# Recognition of ribosomal protein bL21 by a minibinder

The target was bL21, a protein of the large ribosomal subunit of Legionella pneumophila, in a sequence that may represent a single domain.

Target sequence: MYAVIKTGGKQYTVKEGDVLKIEMLPENVGNEIKFSEVLMLVDGDKVTCGTPFVAKATVKAEVLDHGRHKKVKIIKFRRRKHHMKQMGHRQYYSQVKITAIGK

The starting design was a helical minibinder of 92 residues: GFRELRRRLLESPEFLRAFRRILEKYLGKSAEERGDAWERDIERLARRFAPGMEEEARQLREILVAFLNVAFKEGRSPERIMAMFRRWLAQQ

Co-folded model of the target and the binder:
């Protein structure tokens, strides 16, 4: 079973046991967190989508680490300074482990 | 509202073909090759088929993006994703 969650303005497709990097969270390493903004639950061929969020659905995760993204490769433009300004805010992440998905 | 929009979209071959074209365009590509162009294509699709319905277009965009993200993660065929999407459109 998968869930699509929204956090930090971005969507993530997750399942129980996944370890992933997401937009930085304020919680400390070791804390359990709950994502309530669940857009979709997918269980085989059964799809439950919210309008916009699935009622009573939560995804639980544990914060494993916080860090900073390595600089990514950038497609060059004639006026690079505009692109760099847009790239500056994607530097921090939280690494989380998905521990439960449910309604 | 959004329920009425979903019903209209299910009955719109033009919409379903346009969404399928987006799936076919991006499902064979790596994340680097896709960049963020697919999100812009989805935004454009949602606006085209929900004109004057700002909130519904936003909700449609979010759900379409969710289907694409599932497709990318699982490597499901466009056909399978379209089947899932049509079933969802038909739900009450």
């Amino acid at each position: 079973m998968y869930a699509v969650i929204k956090t930090g303005g971005k969507q993530y497709t997750v399942k129980e046991g996944d370890v992933l990097k997401i937009e930085m969270l304020p919680e400390n390493v070791g804390n359990e967190i709950k994502f309530s903004e669940v857009l979709m639950l997918v269980d085989g061929d059964k799809v439950t989508c919210g309008t916009p969020f699935v009622a009573k659905a939560t995804v639980k995760a544990e914060v494993l680490d916080h860090g900073r993204h390595k600089k990514v490769k950038i497609i060059k433009f004639r006026r690079r300074k505009h692109h760099m300004k847009q790239m500056g805010h994607r530097q921090y992440y939280s690494q989380v482990k998905i521990t439960a998905i449910g309604k | 509202g959004f329920r009425e929009l979903r019903r209209r979209l299910l009955e719109s071959p033009e919409f379903l073909r346009a969404f399928r074209r987006i799936l076919e365009k991006y499902l064979g590509k790596s994340a680097e090759e896709r960049g963020d162009a697919w999100e812009r294509d989805i935004e454009r699709l949602a606006r085209r088929f929900a004109p004057g319905m700002e909130e519904e277009a936003r909700q449609l965009r979010e759900i379409l993006v969710a289907f694409l993200n599932v497709a990318f993660k699982e490597g499901r065929s466009p056909e399978r994703i379209m089947a899932m999407f049509r079933r969802w459109l038909a739900q009450q």

The site on the target comprised the strand residues Tyr2, Val4, Lys6, Gln11, Thr13, Leu39, Met40, Val42, Val47 and Cys49, together with the loop residues Gly44, Asp45, Gly50, Thr51 and Pro52. The binder faced it mainly with helices 4 and 5. All structures and binding outcomes described here were computed rather than measured. Each variant was compared with the parent sequence, the best design up to that point.

## 1. V65I

Relative to the parent sequence, V65I was predicted to bind about the same. Binder Val65, in helix 4, packed against target Gln11, and isoleucine did likewise, so the extra carbon apparently added little. Elsewhere, binder Arg87 lost its hydrogen bond to the backbone of target Asp45. The substitution was not kept.

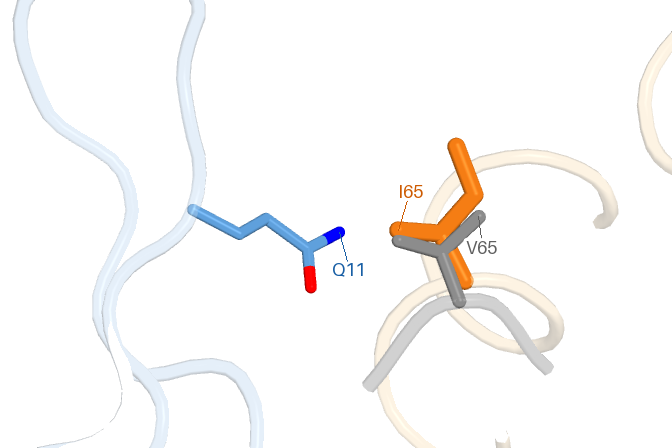
V65I beside target Gln11, with the old side chain in gray, the new one in orange and target residues in blue. Each close-up shows one of several predicted models, with close polar atoms joined by dashes; the text follows the consensus of the predictions, so the two can differ.

## 2. E32Q + R76E

The computed outcome for E32Q + R76E was flat for binding. Both binder positions lay in loops. Residue 32 had no stable target contact in either form, while Arg76 grazed target Val42 and Gly44 and its replacement grazed target Tyr2. Binder Glu74 gained a salt bridge to target Lys15 and binder Arg80 a hydrogen bond to the target Gly44 backbone, but binder Lys73 stopped packing against Tyr2. The parent stood.

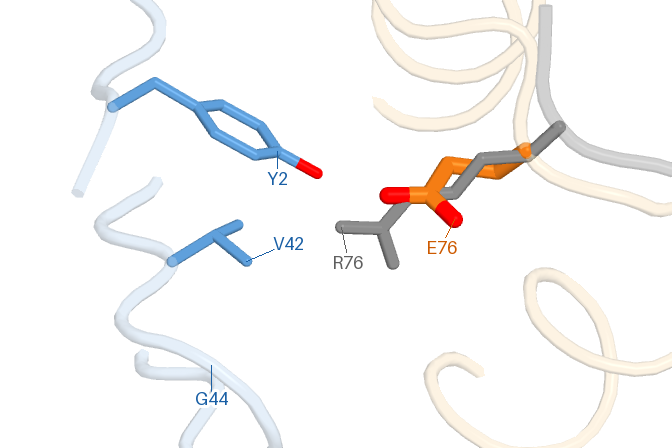
R76E with target Tyr2, Val42 and Gly44.

## 3. E62N + R87V

Given E62N + R87V, the binder was expected to bind much as before. In helix 4, Asn62 kept the backbone hydrogen bond to target Gln11 but lost glutamate's packing and salt bridge with target Lys6. In helix 5, Val87 could not reproduce arginine's bond to the target Asp45 backbone, and binder Lys73 also lost its salt bridge to target Asp18. New packing of binder Ala66 and Val70 against target Leu39 and Met40, respectively, may have compensated. Neither substitution was retained.

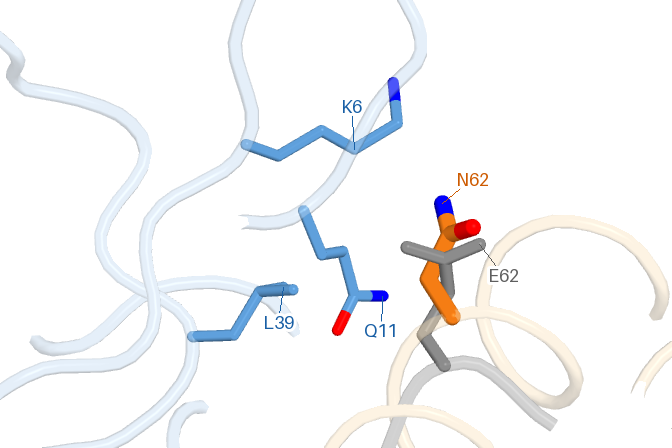
E62N with target Lys6, Gln11 and Leu39.

## 4. E62D + A66K

Against the parent sequence, E62D + A66K was predicted to bind far worse. No reliable pose emerged, and the variant was discarded. In the parent, binder Glu62 paired with target Lys6, while Ala66, one turn along helix 4, packed against target Val4 and bonded to target Gln11 through its backbone. A long, charged lysine plausibly suited that close nonpolar contact poorly, but this variant could not separate the two substitutions.

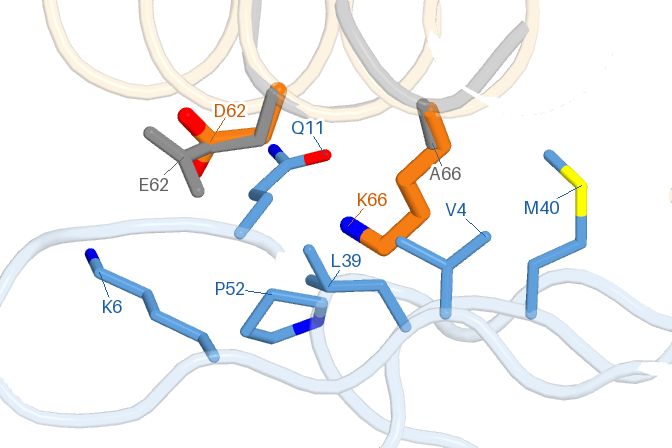
A66K and E62D laid onto the parent's pose, with target Val4, Lys6, Gln11, Leu39, Met40 and Pro52.

## 5. R80S

For R80S, the computed effect on binding was neutral. Binder Arg80, in helix 5, formed a salt bridge with target Asp45, whereas the short serine made no lasting contact. The bond from binder Arg87 to the Asp45 backbone also disappeared. These links seemed to contribute little, as is common for charged groups that water can solvate. The parent was unchanged.

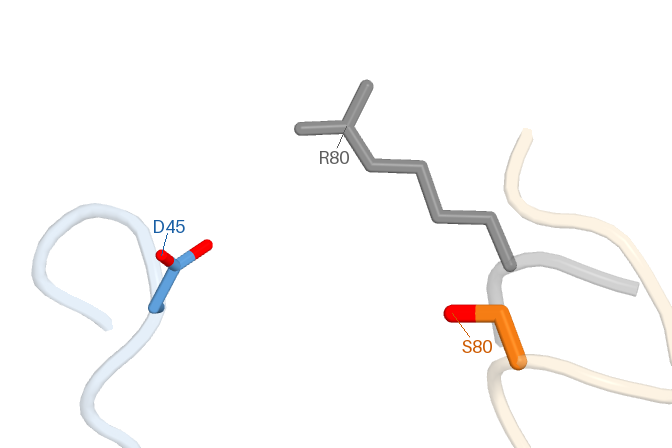
R80S with target Asp45.

## 6. F2A

With F2A, the binder was expected to bind no differently. Neither phenylalanine nor alanine at this helix 1 position touched the target consistently, so removing the ring sacrificed no established contact. Phe2 remained in the parent.

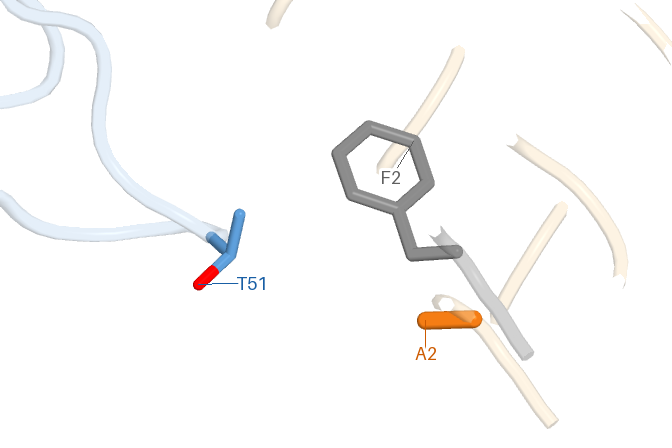
F2A with target Thr51.

## 7. V70Q + R87M

Compared with the parent sequence, V70Q + R87M was predicted to bind worse. It gave no dependable pose and was dropped. Binder Val70, in helix 4, had lightly touched target Val4, Thr13, Met40 and Val42, a largely nonpolar patch with little to offer an amide. Since the loss of binder Arg87 and its bond to target Asp45 had been tolerated in variant 3, glutamine was the likelier cause, though it was not tested alone.

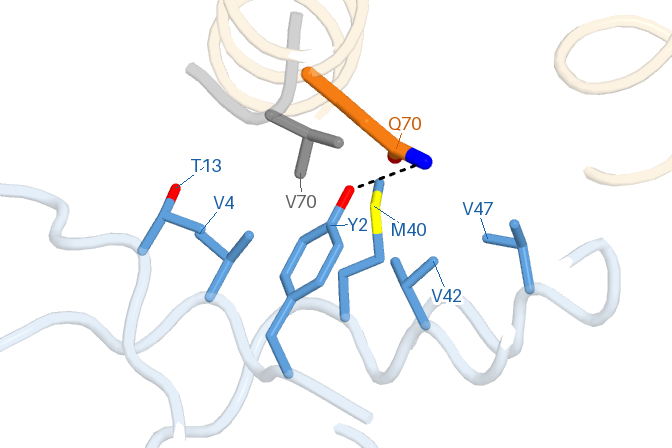
V70Q with target Tyr2, Val4, Thr13, Met40, Val42 and Val47.

## 8. F67W

The computed outcome for F67W was positive for binding. Binder Phe67, in helix 4, packed against target Met40 and Val47, and tryptophan engaged the same residues. The larger indole ring probably covered this hydrophobic surface more fully. The variant became the parent sequence.

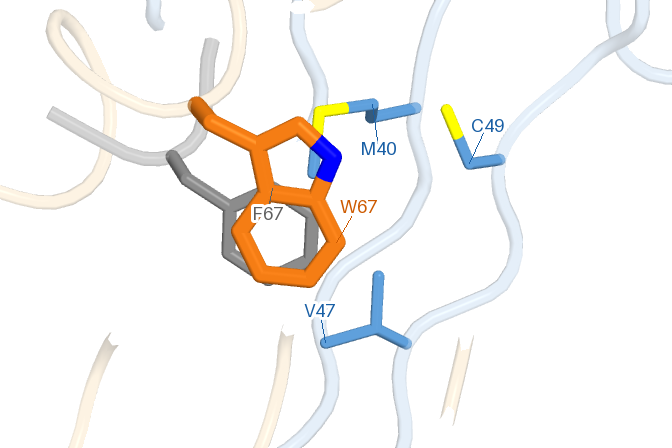
F67W with target Met40, Val47 and Cys49.

## 9. E32D + V70I

Given E32D + V70I, the binder was expected to bind about as well as before. Its loop residue 32 again made no stable contact. In the current parent, binder Val70 packed against target Met40 and Val42, while isoleucine packed against Val4 and Val42. One hydrophobic contact seemed simply to replace another, and the pair was not adopted.

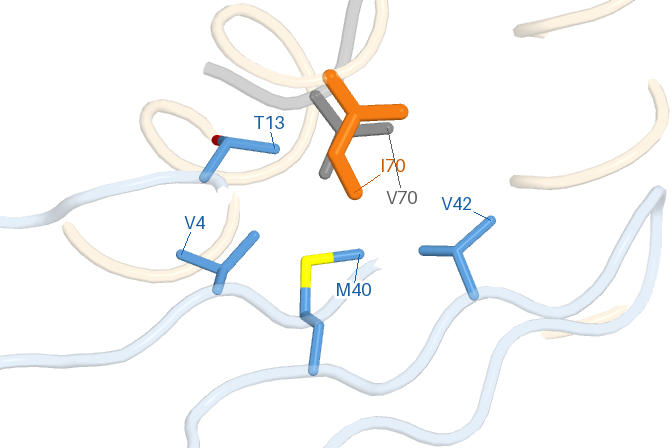
V70I with target Val4, Thr13, Met40 and Val42.

## 10. E62D

Relative to the parent sequence, E62D was predicted to bind far better. Binder Asp62 preserved the packing and salt bridge with target Lys6 and the backbone hydrogen bond to target Gln11. It gave up glutamate's contact with target Leu39, while binder Gln59 began to pack against target Pro52. The shorter acid may have held the charge pair with less flexibility and let helix 4 settle more favorably.

E62D was carried forward. The result also pointed to A66K as the liability in variant 4, although that parent had lacked Trp67.

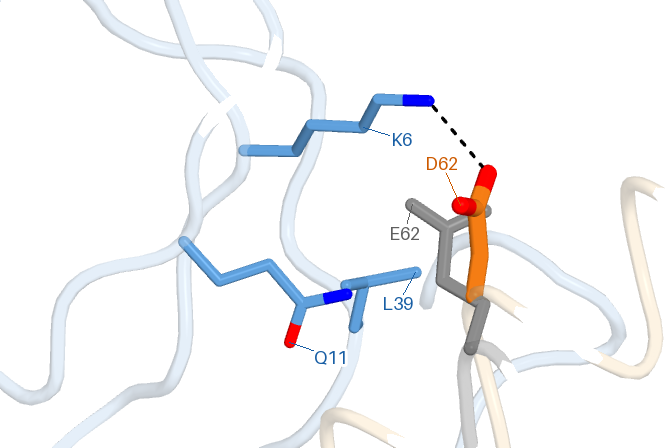
E62D with target Lys6, Gln11 and Leu39.

## 11. A66F + K73R

For A66F + K73R, the computed outcome was strongly negative for binding. No trustworthy pose was found, and the parent stood. Binder Ala66 by now nestled against target Val4, Leu39 and Met40, and binder Lys73, further along helix 4, lay against target Tyr2 and Thr13. Arginine preserved the charge at 73, so crowding by the phenyl ring at 66 was the more plausible explanation, though it was not isolated.

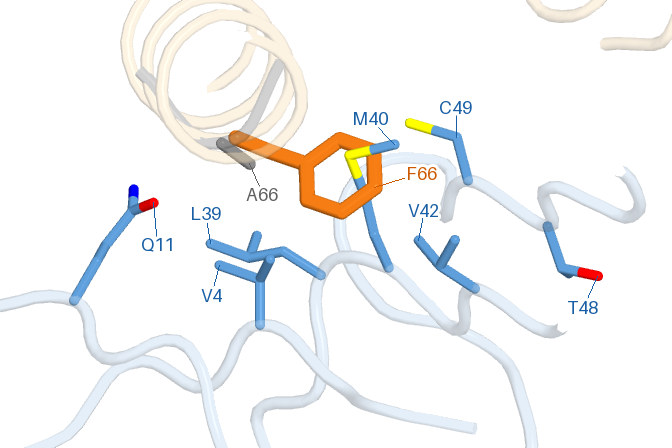
A66F laid onto the parent's pose, with target Val4, Gln11, Leu39, Met40, Val42, Thr48 and Cys49.

## 12. N69D

With N69D, the binder was expected to bind far more weakly. Its Asn69, in helix 4, had formed a hydrogen bond with target Gln11, whereas aspartate only brushed target Val4, Gln11 and Thr13. The backbone bond from binder Ala66 to Gln11 was lost too. Aspartate has nearly the shape of asparagine, so the damage probably came from replacing a hydrogen bond donor with a charge that was costly to desolvate. Asn69 was retained.

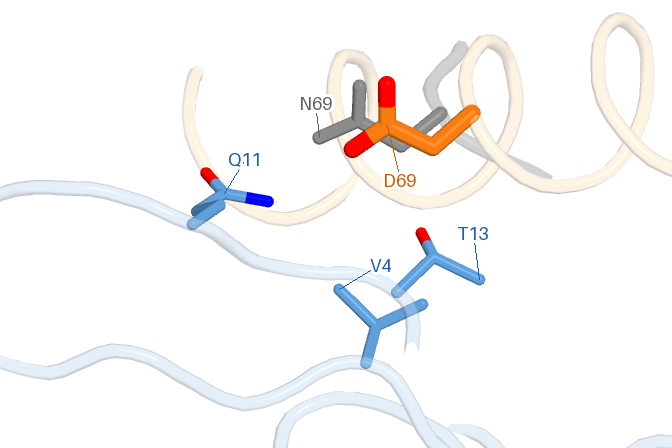
N69D with target Val4, Gln11 and Thr13.

## 13. A66I + K73M

Against the parent sequence, A66I + K73M was predicted to bind far worse. The variant lacked a reliable pose and was set aside. Isoleucine matched the nonpolar character of target Val4, Leu39 and Met40, but was probably too bulky for the space that alanine occupied. Methionine also removed the binder's charge beside target Tyr2 and Thr13, which may have contributed.

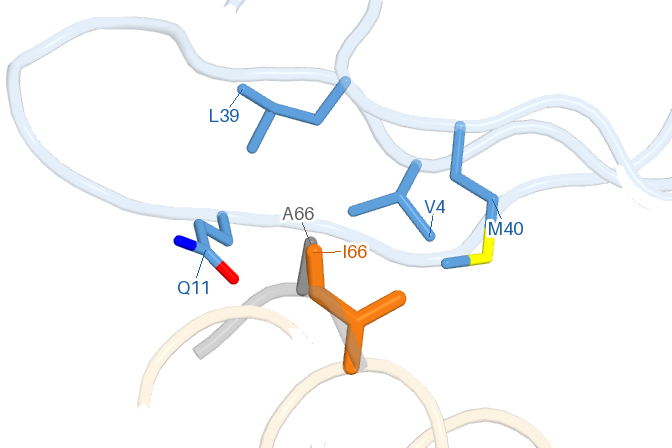
A66I with target Val4, Gln11, Leu39 and Met40.

## 14. R6Q

The computed outcome for R6Q was essentially no change in binding. Binder Arg6, in helix 1, packed against target Thr51, which the shorter glutamine only skimmed. This peripheral contact appeared dispensable, and the substitution was not kept.

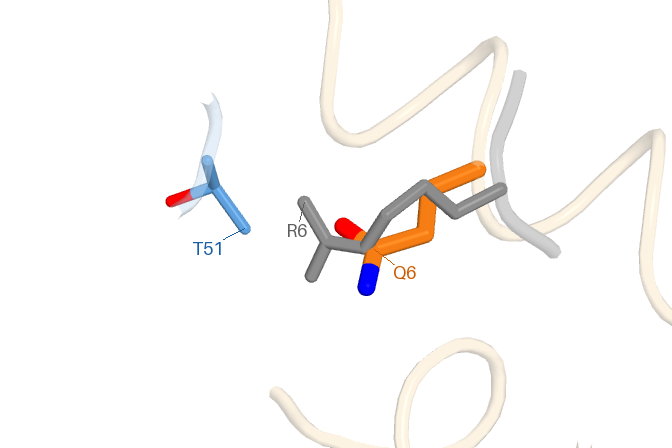
R6Q with target Thr51.

## 15. E74K + M84Y

Given E74K + M84Y, the binder was expected to bind much like its parent. In helix 4, Glu74 had packed against and hydrogen bonded to target Tyr2, while lysine bonded instead to the target Gly44 backbone. In helix 5, Tyr84 kept methionine's packing against target Val47 and added a hydrogen bond to the target Asp45 backbone. The exchanges may have balanced, or each may have mattered little. Neither was adopted.

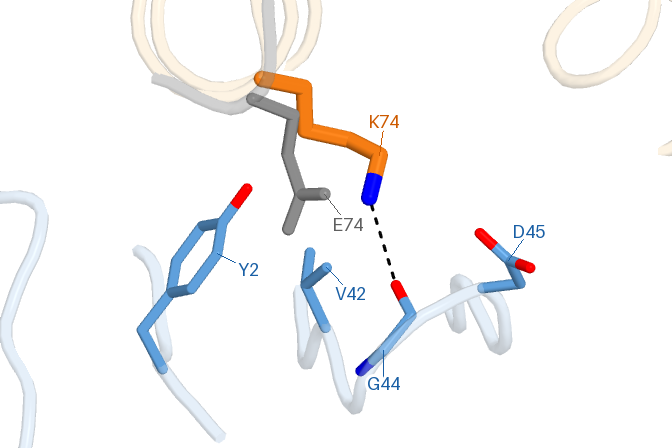
E74K with target Tyr2, Val42, Gly44 and Asp45.

## 16. Q59D + L64M

Relative to the parent sequence, Q59D + L64M was predicted to bind better. In helix 4, binder Asp59 packed against target Pro52 as glutamine had, and residue 64 made no stable target contact in either form. Binder Arg6 lost its packing against target Thr51, and binder Trp88 its hydrogen bond to the target Cys49 backbone. The contacts did not explain the gain, nor could either substitution be credited alone. Both entered the parent sequence.

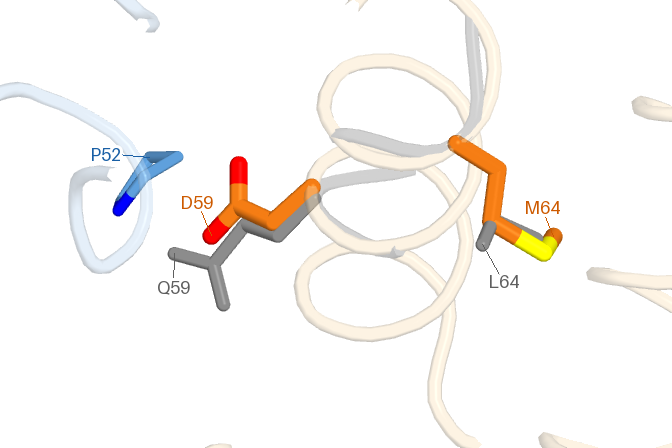
Q59D and L64M with target Pro52.

## 17. R76K + R80E

For R76K + R80E, the computed effect on binding was neutral. The binder's loop residue Arg76 had bonded to the target Gly44 backbone and its Arg80 had paired with target Asp45, but neither replacement held a contact. Binder Met84 also left target Val47. Tolerance of even a charge reversal at 80 reinforced the inference that this edge contributed little. The parent stood.

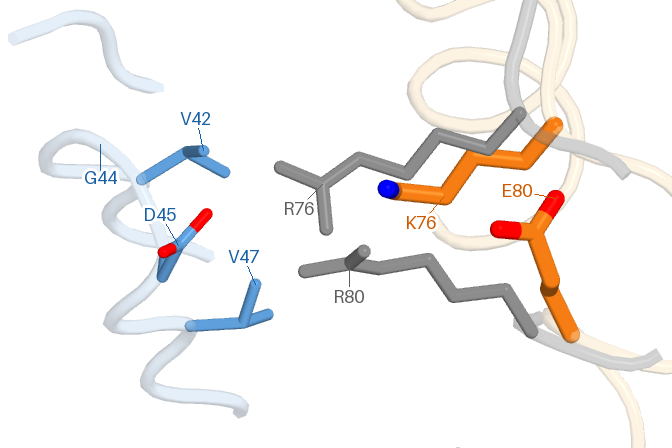
R76K and R80E with target Val42, Gly44, Asp45 and Val47.

## 18. A66K + K73Q

With A66K + K73Q, the binder was expected to bind far worse. No dependable pose was obtained, and the variant was rejected. Lysine again brought bulk and charge to the place where binder Ala66 met target Val4, Leu39 and Met40, while glutamine replaced the lysine that lay against target Tyr2 and Thr13. Enlargement of residue 66 was the common feature of variants 4, 11, 13 and 18, making limited space the simplest explanation.

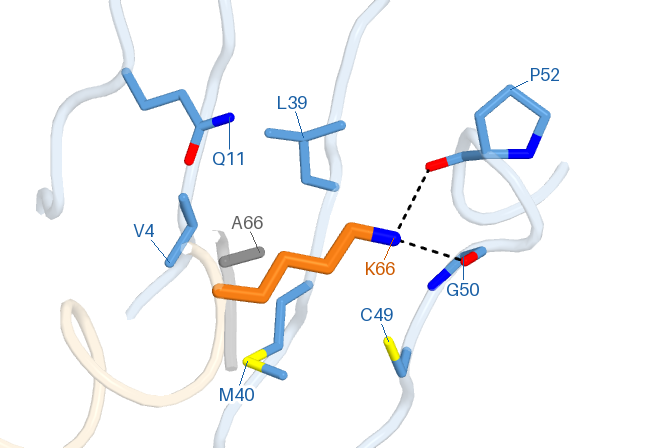
A66K with target Val4, Gln11, Leu39, Met40, Cys49, Gly50 and Pro52.

## 19. F2M

Compared with the parent sequence, F2M was predicted to bind about the same. Binder Phe2 now packed against target Thr51, whereas methionine made only glancing contact, and binder Val70 lost its packing against target Val42. As with alanine earlier, the ring at position 2 seemed unnecessary. The substitution was not kept.

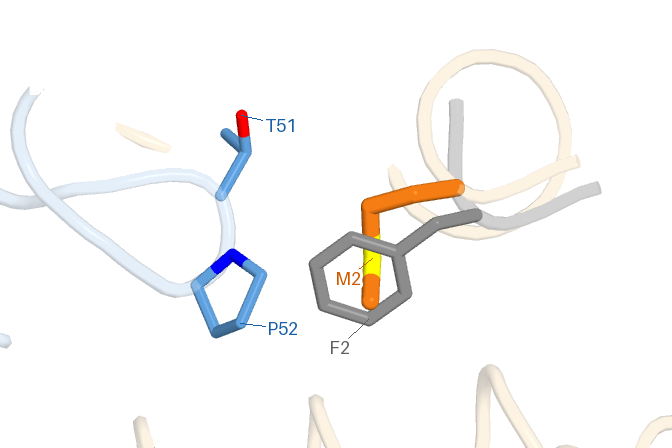
F2M with target Thr51 and Pro52.

## The resulting design and the target's preferences

The best design overall was variant 16, which carried Q59D + E62D + L64M + F67W. It was predicted to bind far better than the starting design, with a confidently modelled interface.

Final sequence: GFRELRRRLLESPEFLRAFRRILEKYLGKSAEERGDAWERDIERLARRFAPGMEEEARDLRDIMVAWLNVAFKEGRSPERIMAMFRRWLAQQ

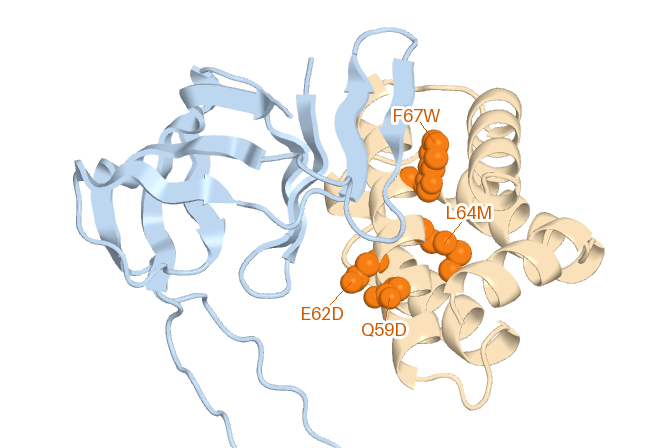
The whole final complex, with the target in pale blue, the binder in pale orange and the side chains that differ from the start as orange spheres.

The predictions favored a closely fitted helix 4 as the core of the interface. At binder position 62 they preferred the short acid aspartate, paired with target Lys6. At 67 they preferred tryptophan, whose ring finally lay against target Met40, Val47 and Cys49. At 69 they favored the neutral amide of asparagine, which joined the backbones of binder residues 62 and 66 in hydrogen bonding to target Gln11. Alanine at 66 fitted against target Val4, Leu39 and Met40, and valine or isoleucine served at 70. Asp59 and Met64 were favored as a pair.

Binder Ile63 and Trp88 also packed against target Cys49 but were never varied, and Lys73 changed only alongside residue 66, so their requirements remained open. Substitutions in helix 1, and among the polar contacts near target Gly44 and Asp45, generally left predicted binding unchanged. The predictions argued against aspartate at 69 and, from paired substitutions only, against a larger side chain at 66 or a polar one at 70.